Researcher: The target is a barstar (barnase inhibitor) domain-containing protein from Actinomycetes, possibly just one domain: MSYDLAVWEGQRPTDNRSAGRVFEDLYDRFLDDDDAVHPPTERISAFVGALLNRWRDATEDVEEASPWAAGPLICGAGGPLVYLPLRWDRAEEASAYVADLADSMGLVCFDVQENGLRP

The starting design is a 90-residue minibinder: MTFEEVLEYYYEAEENPTEETLKALEEAINRFAQENEDELDLLEFILDEIEYLYVLLFREHGYSDEEAEEEARDEVDFLFLRIRIARRNR

Computed backbone of the complex, before any changes:
């Protein structure tokens, strides 16, 4: 069981319901399409890099110190969207960090567990 | 998560459809879908009924019939997306 966040580049939706619809559209177009390769945008790539500066990628996390439930993180990114599964036991700390960093970089952060925008 | 446990969450939500009971049911459904490869047809009845439970919730919160039906459909569409994501990440 993971605590999942989605972070994307684009205009911030006006409410949680519209944010959910944007998330669904981006996921279908950029992550769920097995027939196409969607390289992450420069800003999404930079965001993933910043997360990895804070915590090692799951593929390099021998001591299980990182909150990532899956890796490499960049493999969960496509176009303007990155999908971030967090370890459940680290979710409170890590989700707050991810949301704060996304906000500081002008990105939208959506909490898939709470079905709403962060912050 | 077993199907019997999902049914217990469904029964609670059917008896008392609130944000809390419906959210708990959704989490149970997603956990079952993540943990069980071939038994998703067992969820069919619950997935058919959950939209109506959301309509009841939204009507209780003051939505018109049309608004409640539209919002409930959005909730169900999002639930199906979460199920697909849970299955993909197995």
């Amino acid at each position: 069981m993971s605590y999942d966040l989605a972070v994307w580049e684009g205009q911030r939706p006006t409410d949680n319901r519209s944010a959910g619809r944007v998330f669904e559209d981006l996921y279908d177009r950029f992550l769920d399409d097995d027939d196409a390769v969607h390289p992450p945008t420069e800003r999404i790539s930079a965001f993933v890099g910043a997360l990895l500066n804070r915590w090692r990628d799951a593929t390099e996390d021998v001591e299980e110190a990182s909150p990532w439930a899956a890796g490499p993180l960049i493999c969960g990114a496509g176009g303007p969207l990155v999908y971030l599964p967090l370890r459940w036991d680290r979710a409170e700390e890590a989700s707050a960090y991810v949301a704060d960093l996304a906000d500081s970089m002008g990105l939208v952060c959506f909490d898939v567990q709470e079905n709403g925008l962060r912050p | 998560m077993t199907f019997e446990e999902v049914l217990e969450y469904y029964y609670e939500a059917e008896e008392n459809p609130t944000e809390e009971t419906l959210k708990a049911l959704e989490e149970a459904i997603n956990r079952f879908a993540q943990e069980n490869e071939d038994e998703l047809d067992l969820l069919e009845f619950i997935l058919d009924e959950i939209e109506y439970l959301y309509v009841l919730l939204f009507r209780e919160h003051g939505y018109s019939d049309e608004e409640a039906e539209e919002e409930a459909r959005d909730e169900v569409d999002f639930l199906f997306l979460r199920i697909r994501i849970a299955r993909r990440n197995r």

What is the site like?

Modeller: The target offers a helical stretch with Arg17, Phe23, Tyr27 and Asp32, strand residues including Asp4, Tyr83 and Phe110, and a loop from Val112 to Glu114. The starting design, our first parent, has no reliable placement. All structures are computed, and each effect reflects how a predicted interface is rated, with nothing measured.

Researcher: What does p.Glu71Trp + p.Ile85Val do to the binder?

Modeller: It is predicted to diminish binding. The fourth helix trades an acid for a bulky ring and shortens a hydrophobic side chain, but neither design docks reliably, so contacts offer no explanation.

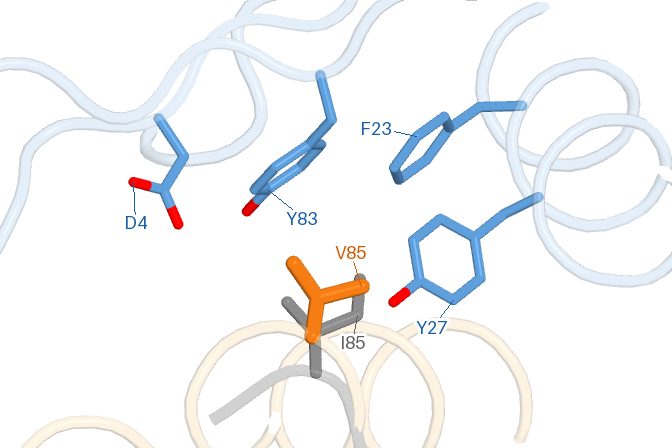
Binder p.Ile85Val is shown with target Phe23, Tyr27 and Tyr83, with the old side chain gray, the new one orange and target residues blue. Each close-up shows one of several predicted models, with close polar atoms joined by dashes; the text follows the consensus of the predictions, so the two can differ.

Researcher: And p.Asp77Gln + p.Arg88Tyr?

Modeller: That pair is expected to hurt. It removes two charges from the fourth helix, and the placement stays too uncertain to suggest a cause.

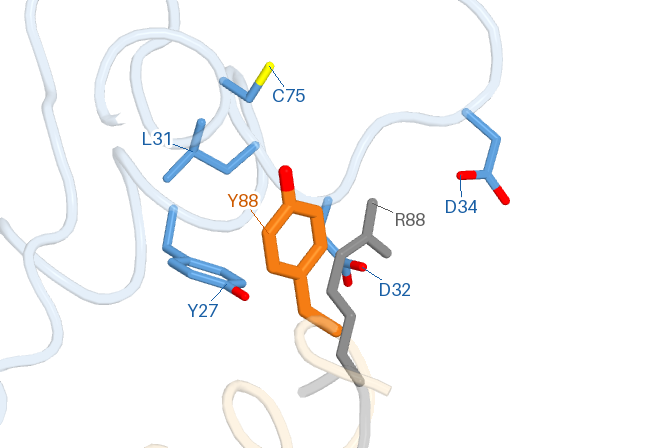
Binder p.Arg88Tyr appears with target Leu31, Asp32 and Asp34.

Researcher: What about p.Asp77Arg + p.Leu81Phe + p.Ala86Leu?

Modeller: Predicted affinity is about the same. Reversing a charge and enlarging two hydrophobic side chains yields no dependable pose, and the parent stays.

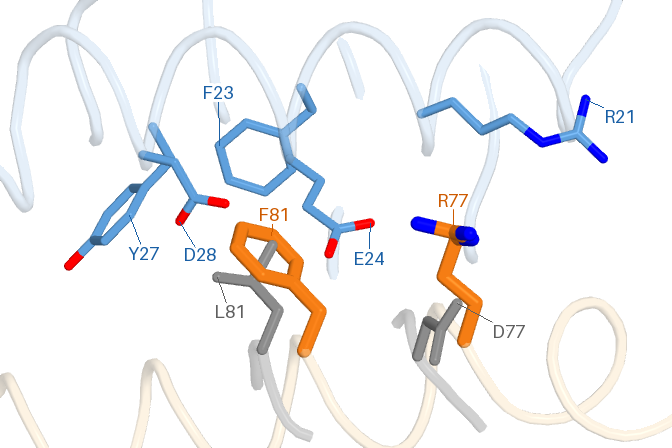
Binder p.Leu81Phe + p.Asp77Arg is drawn with target Arg21, Phe23, Glu24 and Tyr27.

Researcher: How does p.Arg31Met + p.Glu71Asp fare?

Modeller: Expected binding is essentially unchanged. Where the parent has no clear contacts, binder Met31 rests against target Met1, and binder Asp71 forms a salt bridge with target Arg17. Neither substitution is kept.

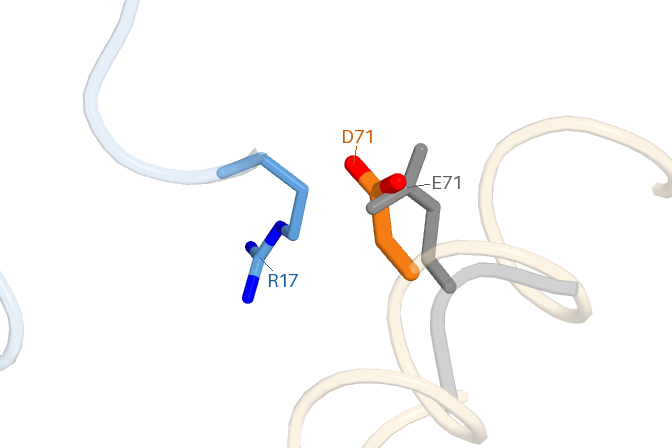
Binder p.Glu71Asp is shown with target Arg17.

Researcher: And p.Gln34Tyr + p.Phe78Val + p.Ile85Met?

Modeller: Predicted affinity is lower. The second helix gains a ring and the fourth loses one, but there is no trustworthy pose to interpret.

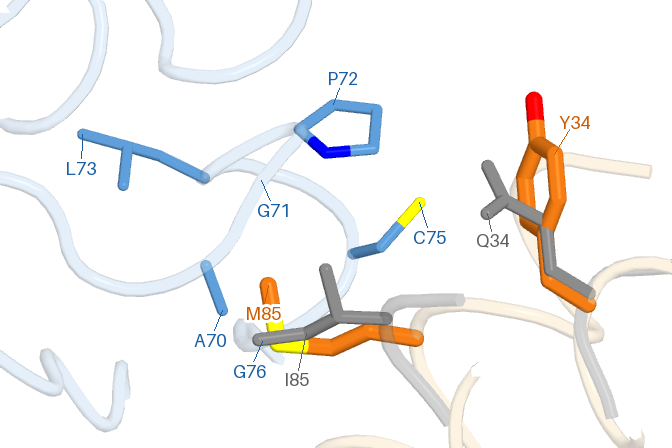
Binder p.Ile85Met + p.Gln34Tyr appears with target Ala70, Pro72 and Leu73, with the old binder superposed on the new pose.

Researcher: What happens with p.Leu81Phe + p.Asn89His?

Modeller: It is predicted to boost binding greatly, and becomes the parent. The binder now has a defined pose, with its Phe81 against target Phe23, Glu24 and Tyr27. Two turns along the fourth helix, its His89 hydrogen-bonds to target Tyr27 and lies against both that ring and Tyr83. The new rings plausibly suit this aromatic patch. Phe81 brings no evident gain alongside binder Arg77 and Leu86, though, so the credit stays with the pair.

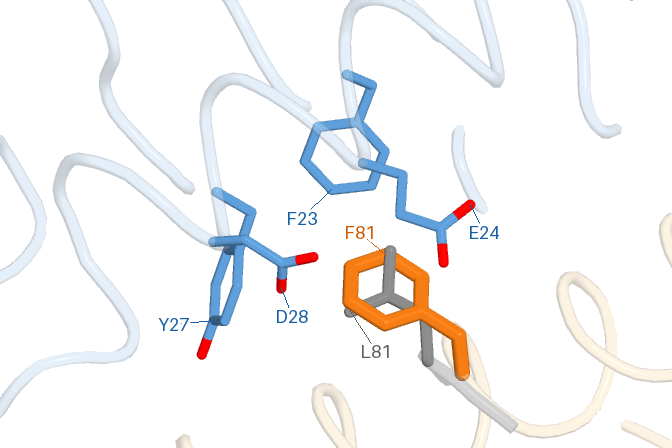
Binder p.Leu81Phe is drawn with target Phe23, Glu24 and Tyr27.

Researcher: What about p.Gln34Met + p.Phe81Ile + p.Arg88Phe?

Modeller: Predicted affinity is far lower, and the pose becomes uncertain. In the parent, Gln34 hydrogen-bonds to the backbone of target Ser2, and binder Arg88 forms salt bridges with target Asp32 and Asp34. Nonpolar replacements can do neither, and the binder's Phe81 ring goes too, so any of these losses could matter.

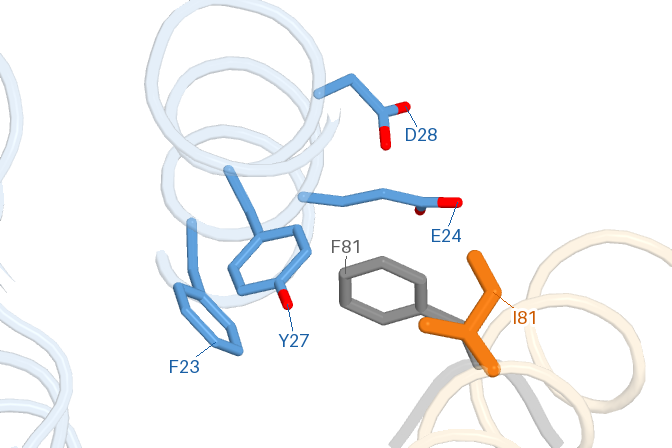
Binder p.Phe81Ile, superposed on the parent's pose, appears with target Phe23, Glu24 and Tyr27.

Researcher: And p.Asn30Leu + p.Glu75Phe + p.His89Arg?

Modeller: This variant is expected to hurt. Binder position 30 loses its hydrogen bond to target Gln113, and position 75 its salt bridges to target Arg17 and Arg21. Binder Arg89 gives up target Tyr27 while reaching Ser2 and Asp4. Other contacts shift, with binder Asp74 taking up target Arg17, but the gains apparently fail to compensate.

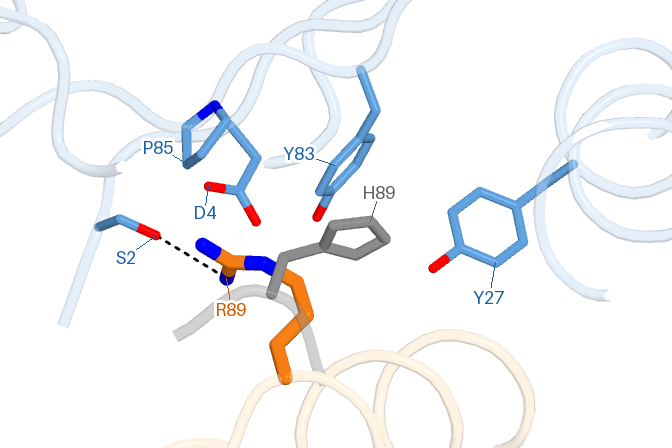
Binder p.His89Arg is shown with target Ser2, Asp4, Tyr27 and Tyr83.

Researcher: How about p.Glu27Arg + p.Phe45Asp + p.Ala86Lys?

Modeller: Predicted affinity is higher, and all three carry forward. The binder's Glu27 and Ala86 only graze the target. Now its Arg27 forms a salt bridge with target Glu114, while its Lys86 pairs with target Asp4 and hydrogen-bonds to Gln113 and the Ser2 backbone. Matching these acids plausibly outweighs a few contacts lost elsewhere, though no substitution is isolated. Binder position 45 makes no lasting contact either way.

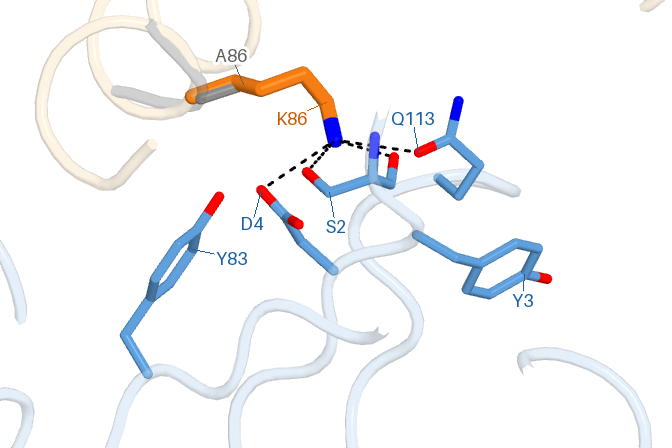
Binder p.Ala86Lys is drawn with target Ser2, Asp4 and Gln113.

Researcher: What does p.Glu26Ile + p.Arg84Tyr do?

Modeller: It is predicted to diminish binding sharply, leaving no reliable pose. Binder Glu26 only brushes target Asn115, whereas binder Arg84 forms a salt bridge with target Asp32. Losing that charge pair seems the likelier cause.

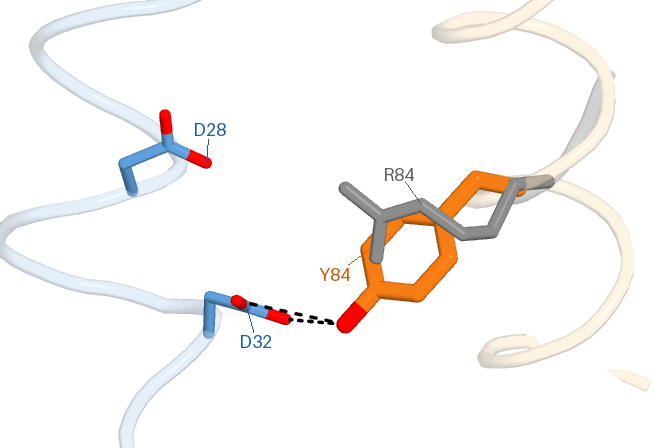
Binder p.Arg84Tyr appears with target Asp28 and Asp32.

Researcher: And p.Lys23Tyr + p.Phe58Gln + p.Arg82Ser?

Modeller: They are expected to hurt badly, and docking becomes unclear. The parent's Lys23 and Arg82 hydrogen-bond to the target backbone at Glu114 and Val112 respectively, and its Phe58 leans on target Arg17. Serine probably cannot match arginine's reach, but three contacts are disturbed together.

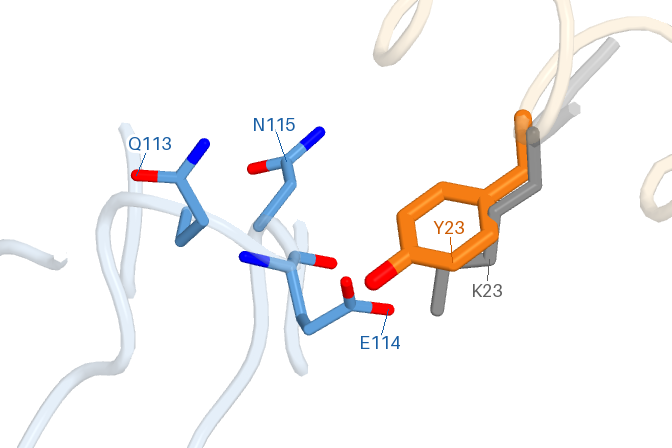
Binder p.Lys23Tyr, superposed on the parent's pose, is shown with target Gln113, Glu114 and Asn115.

Researcher: What about p.Phe58Pro + p.Lys86Ile + p.His89Leu?

Modeller: Predicted affinity is much lower, with no settled placement. Isoleucine cannot reproduce the salt bridge to target Asp4, nor leucine the hydrogen bond to target Tyr27. Proline removes the ring beside target Arg17 and may also distort the binder's third helix.

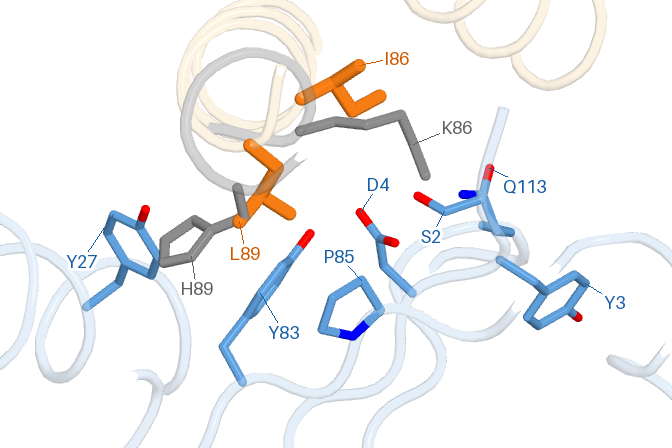
Binder p.Lys86Ile + p.His89Leu is drawn with target Asp4, Tyr27 and Tyr83.

Researcher: How does p.Phe81Arg + p.Arg82Asn fare?

Modeller: This pair is predicted to diminish binding severely, and the pose is no longer dependable. A charge replaces the ring against target Phe23 and Tyr27, while asparagine may be too short to reach target Val112. Either could be responsible.

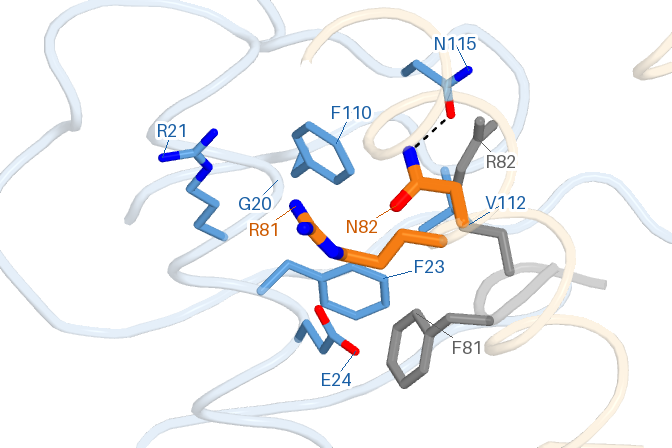
Binder p.Arg82Asn + p.Phe81Arg appears with target Phe23, Glu24, Val112 and Asn115.

Researcher: And p.Arg31Gln + p.Phe81Leu?

Modeller: That is expected to hurt greatly, again without a clear pose. The parent's Arg31 lies against target Met1, so its loss may count. Still, every variant replacing binder Phe81 suffers heavily, suggesting that a flat ring fits the target's aromatic patch better than leucine, isoleucine or arginine.

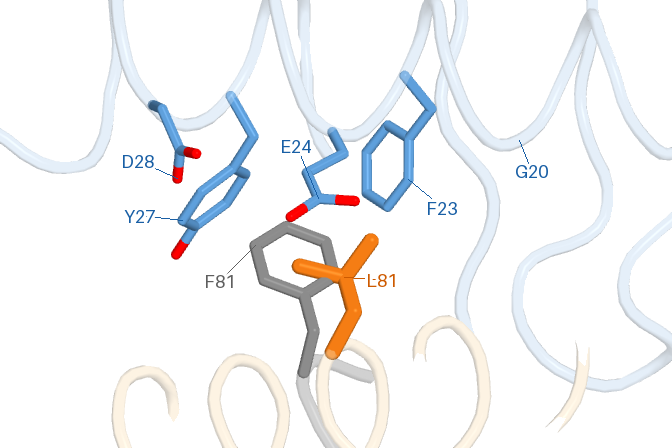
Binder p.Phe81Leu is shown with target Phe23, Glu24 and Tyr27.

Researcher: What happens with p.Glu26Met + p.Glu75Asp + p.Phe78Val?

Modeller: Predicted affinity is far lower, and the placement is doubtful. Binder Phe78 spans target Gly20, Phe23, Glu24, Phe110 and Asn115, a surface valine probably cannot cover. Binder Asp75 keeps the charge but has less reach toward target Arg17. Binder Glu26 makes little contact, yet both variants replacing it fare poorly, so it cannot be dismissed.

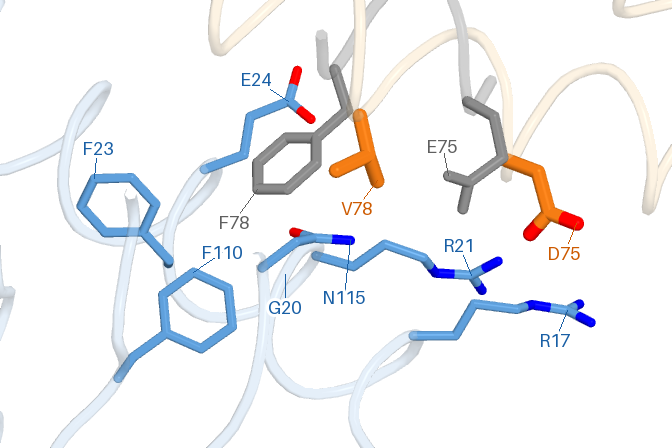
Binder p.Phe78Val + p.Glu75Asp is drawn with target Arg17, Phe23 and Phe110.

Researcher: And p.Asn30Leu + p.Leu47Tyr + p.Leu56Glu?

Modeller: These are expected to help, and all are kept. Binder Leu30 settles against target Gln113, which the parent's asparagine only skims. Binder positions 47 and 56, in the third helix, have no persistent target contact before or after. The added packing may contribute, but Leu30 makes no such contact in the earlier variant containing it, so its role seems to depend on context.

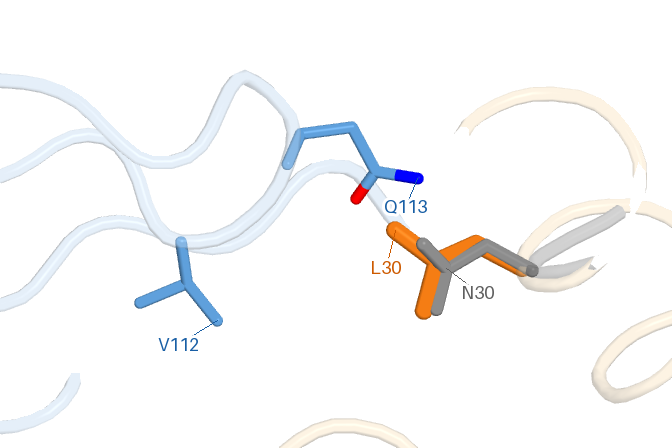
Binder p.Asn30Leu appears with target Val112 and Gln113.

Researcher: Which design is best overall?

Modeller: That last variant, with predicted affinity far higher than at the start. It carries p.Glu27Arg + p.Asn30Leu + p.Phe45Asp + p.Leu47Tyr + p.Leu56Glu + p.Leu81Phe + p.Ala86Lys + p.Asn89His: MTFEEVLEYYYEAEENPTEETLKALERAILRFAQENEDELDLLEDIYDEIEYLYVELFREHGYSDEEAEEEARDEVDFLFFRIRIKRRHR

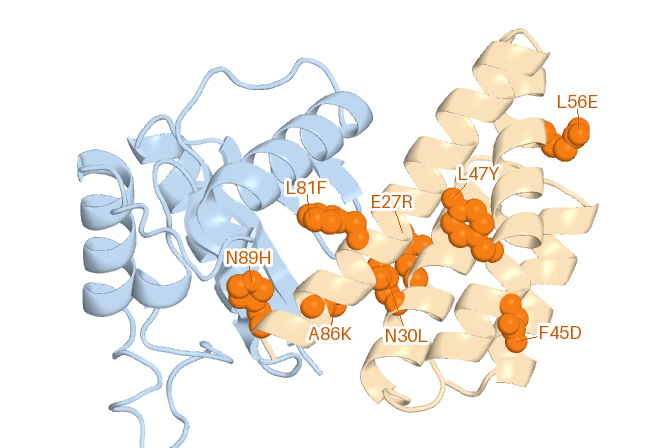
The whole final complex shows the target in pale blue and the binder in pale orange, with side chains that differ from the start as orange spheres.

Researcher: What does this target want from a binder?

Modeller: The predictions favor an interface carried by the binder's fourth helix. Its Phe78, Phe81 and Ile85 form a hydrophobic center around target Phe23, and its His89 adds a hydrogen-bonding ring at target Tyr27.

Around that center, they favor long, complementary charges: binder Glu71 and Glu75 for target Arg17, binder Lys86 for target Asp4, binder Arg88 for target Asp32 and Asp34, and binder Arg27 for target Glu114. Binder Arg82 and Gln34 supply hydrogen bonds to the target backbone, while binder Leu30, Arg31 and Phe58 add packing.

They disfavor shrinking the central rings or giving the polar contacts, including binder Arg84, shorter or uncharged bulky replacements. Because every variant combines substitutions, each single-position preference remains an inference.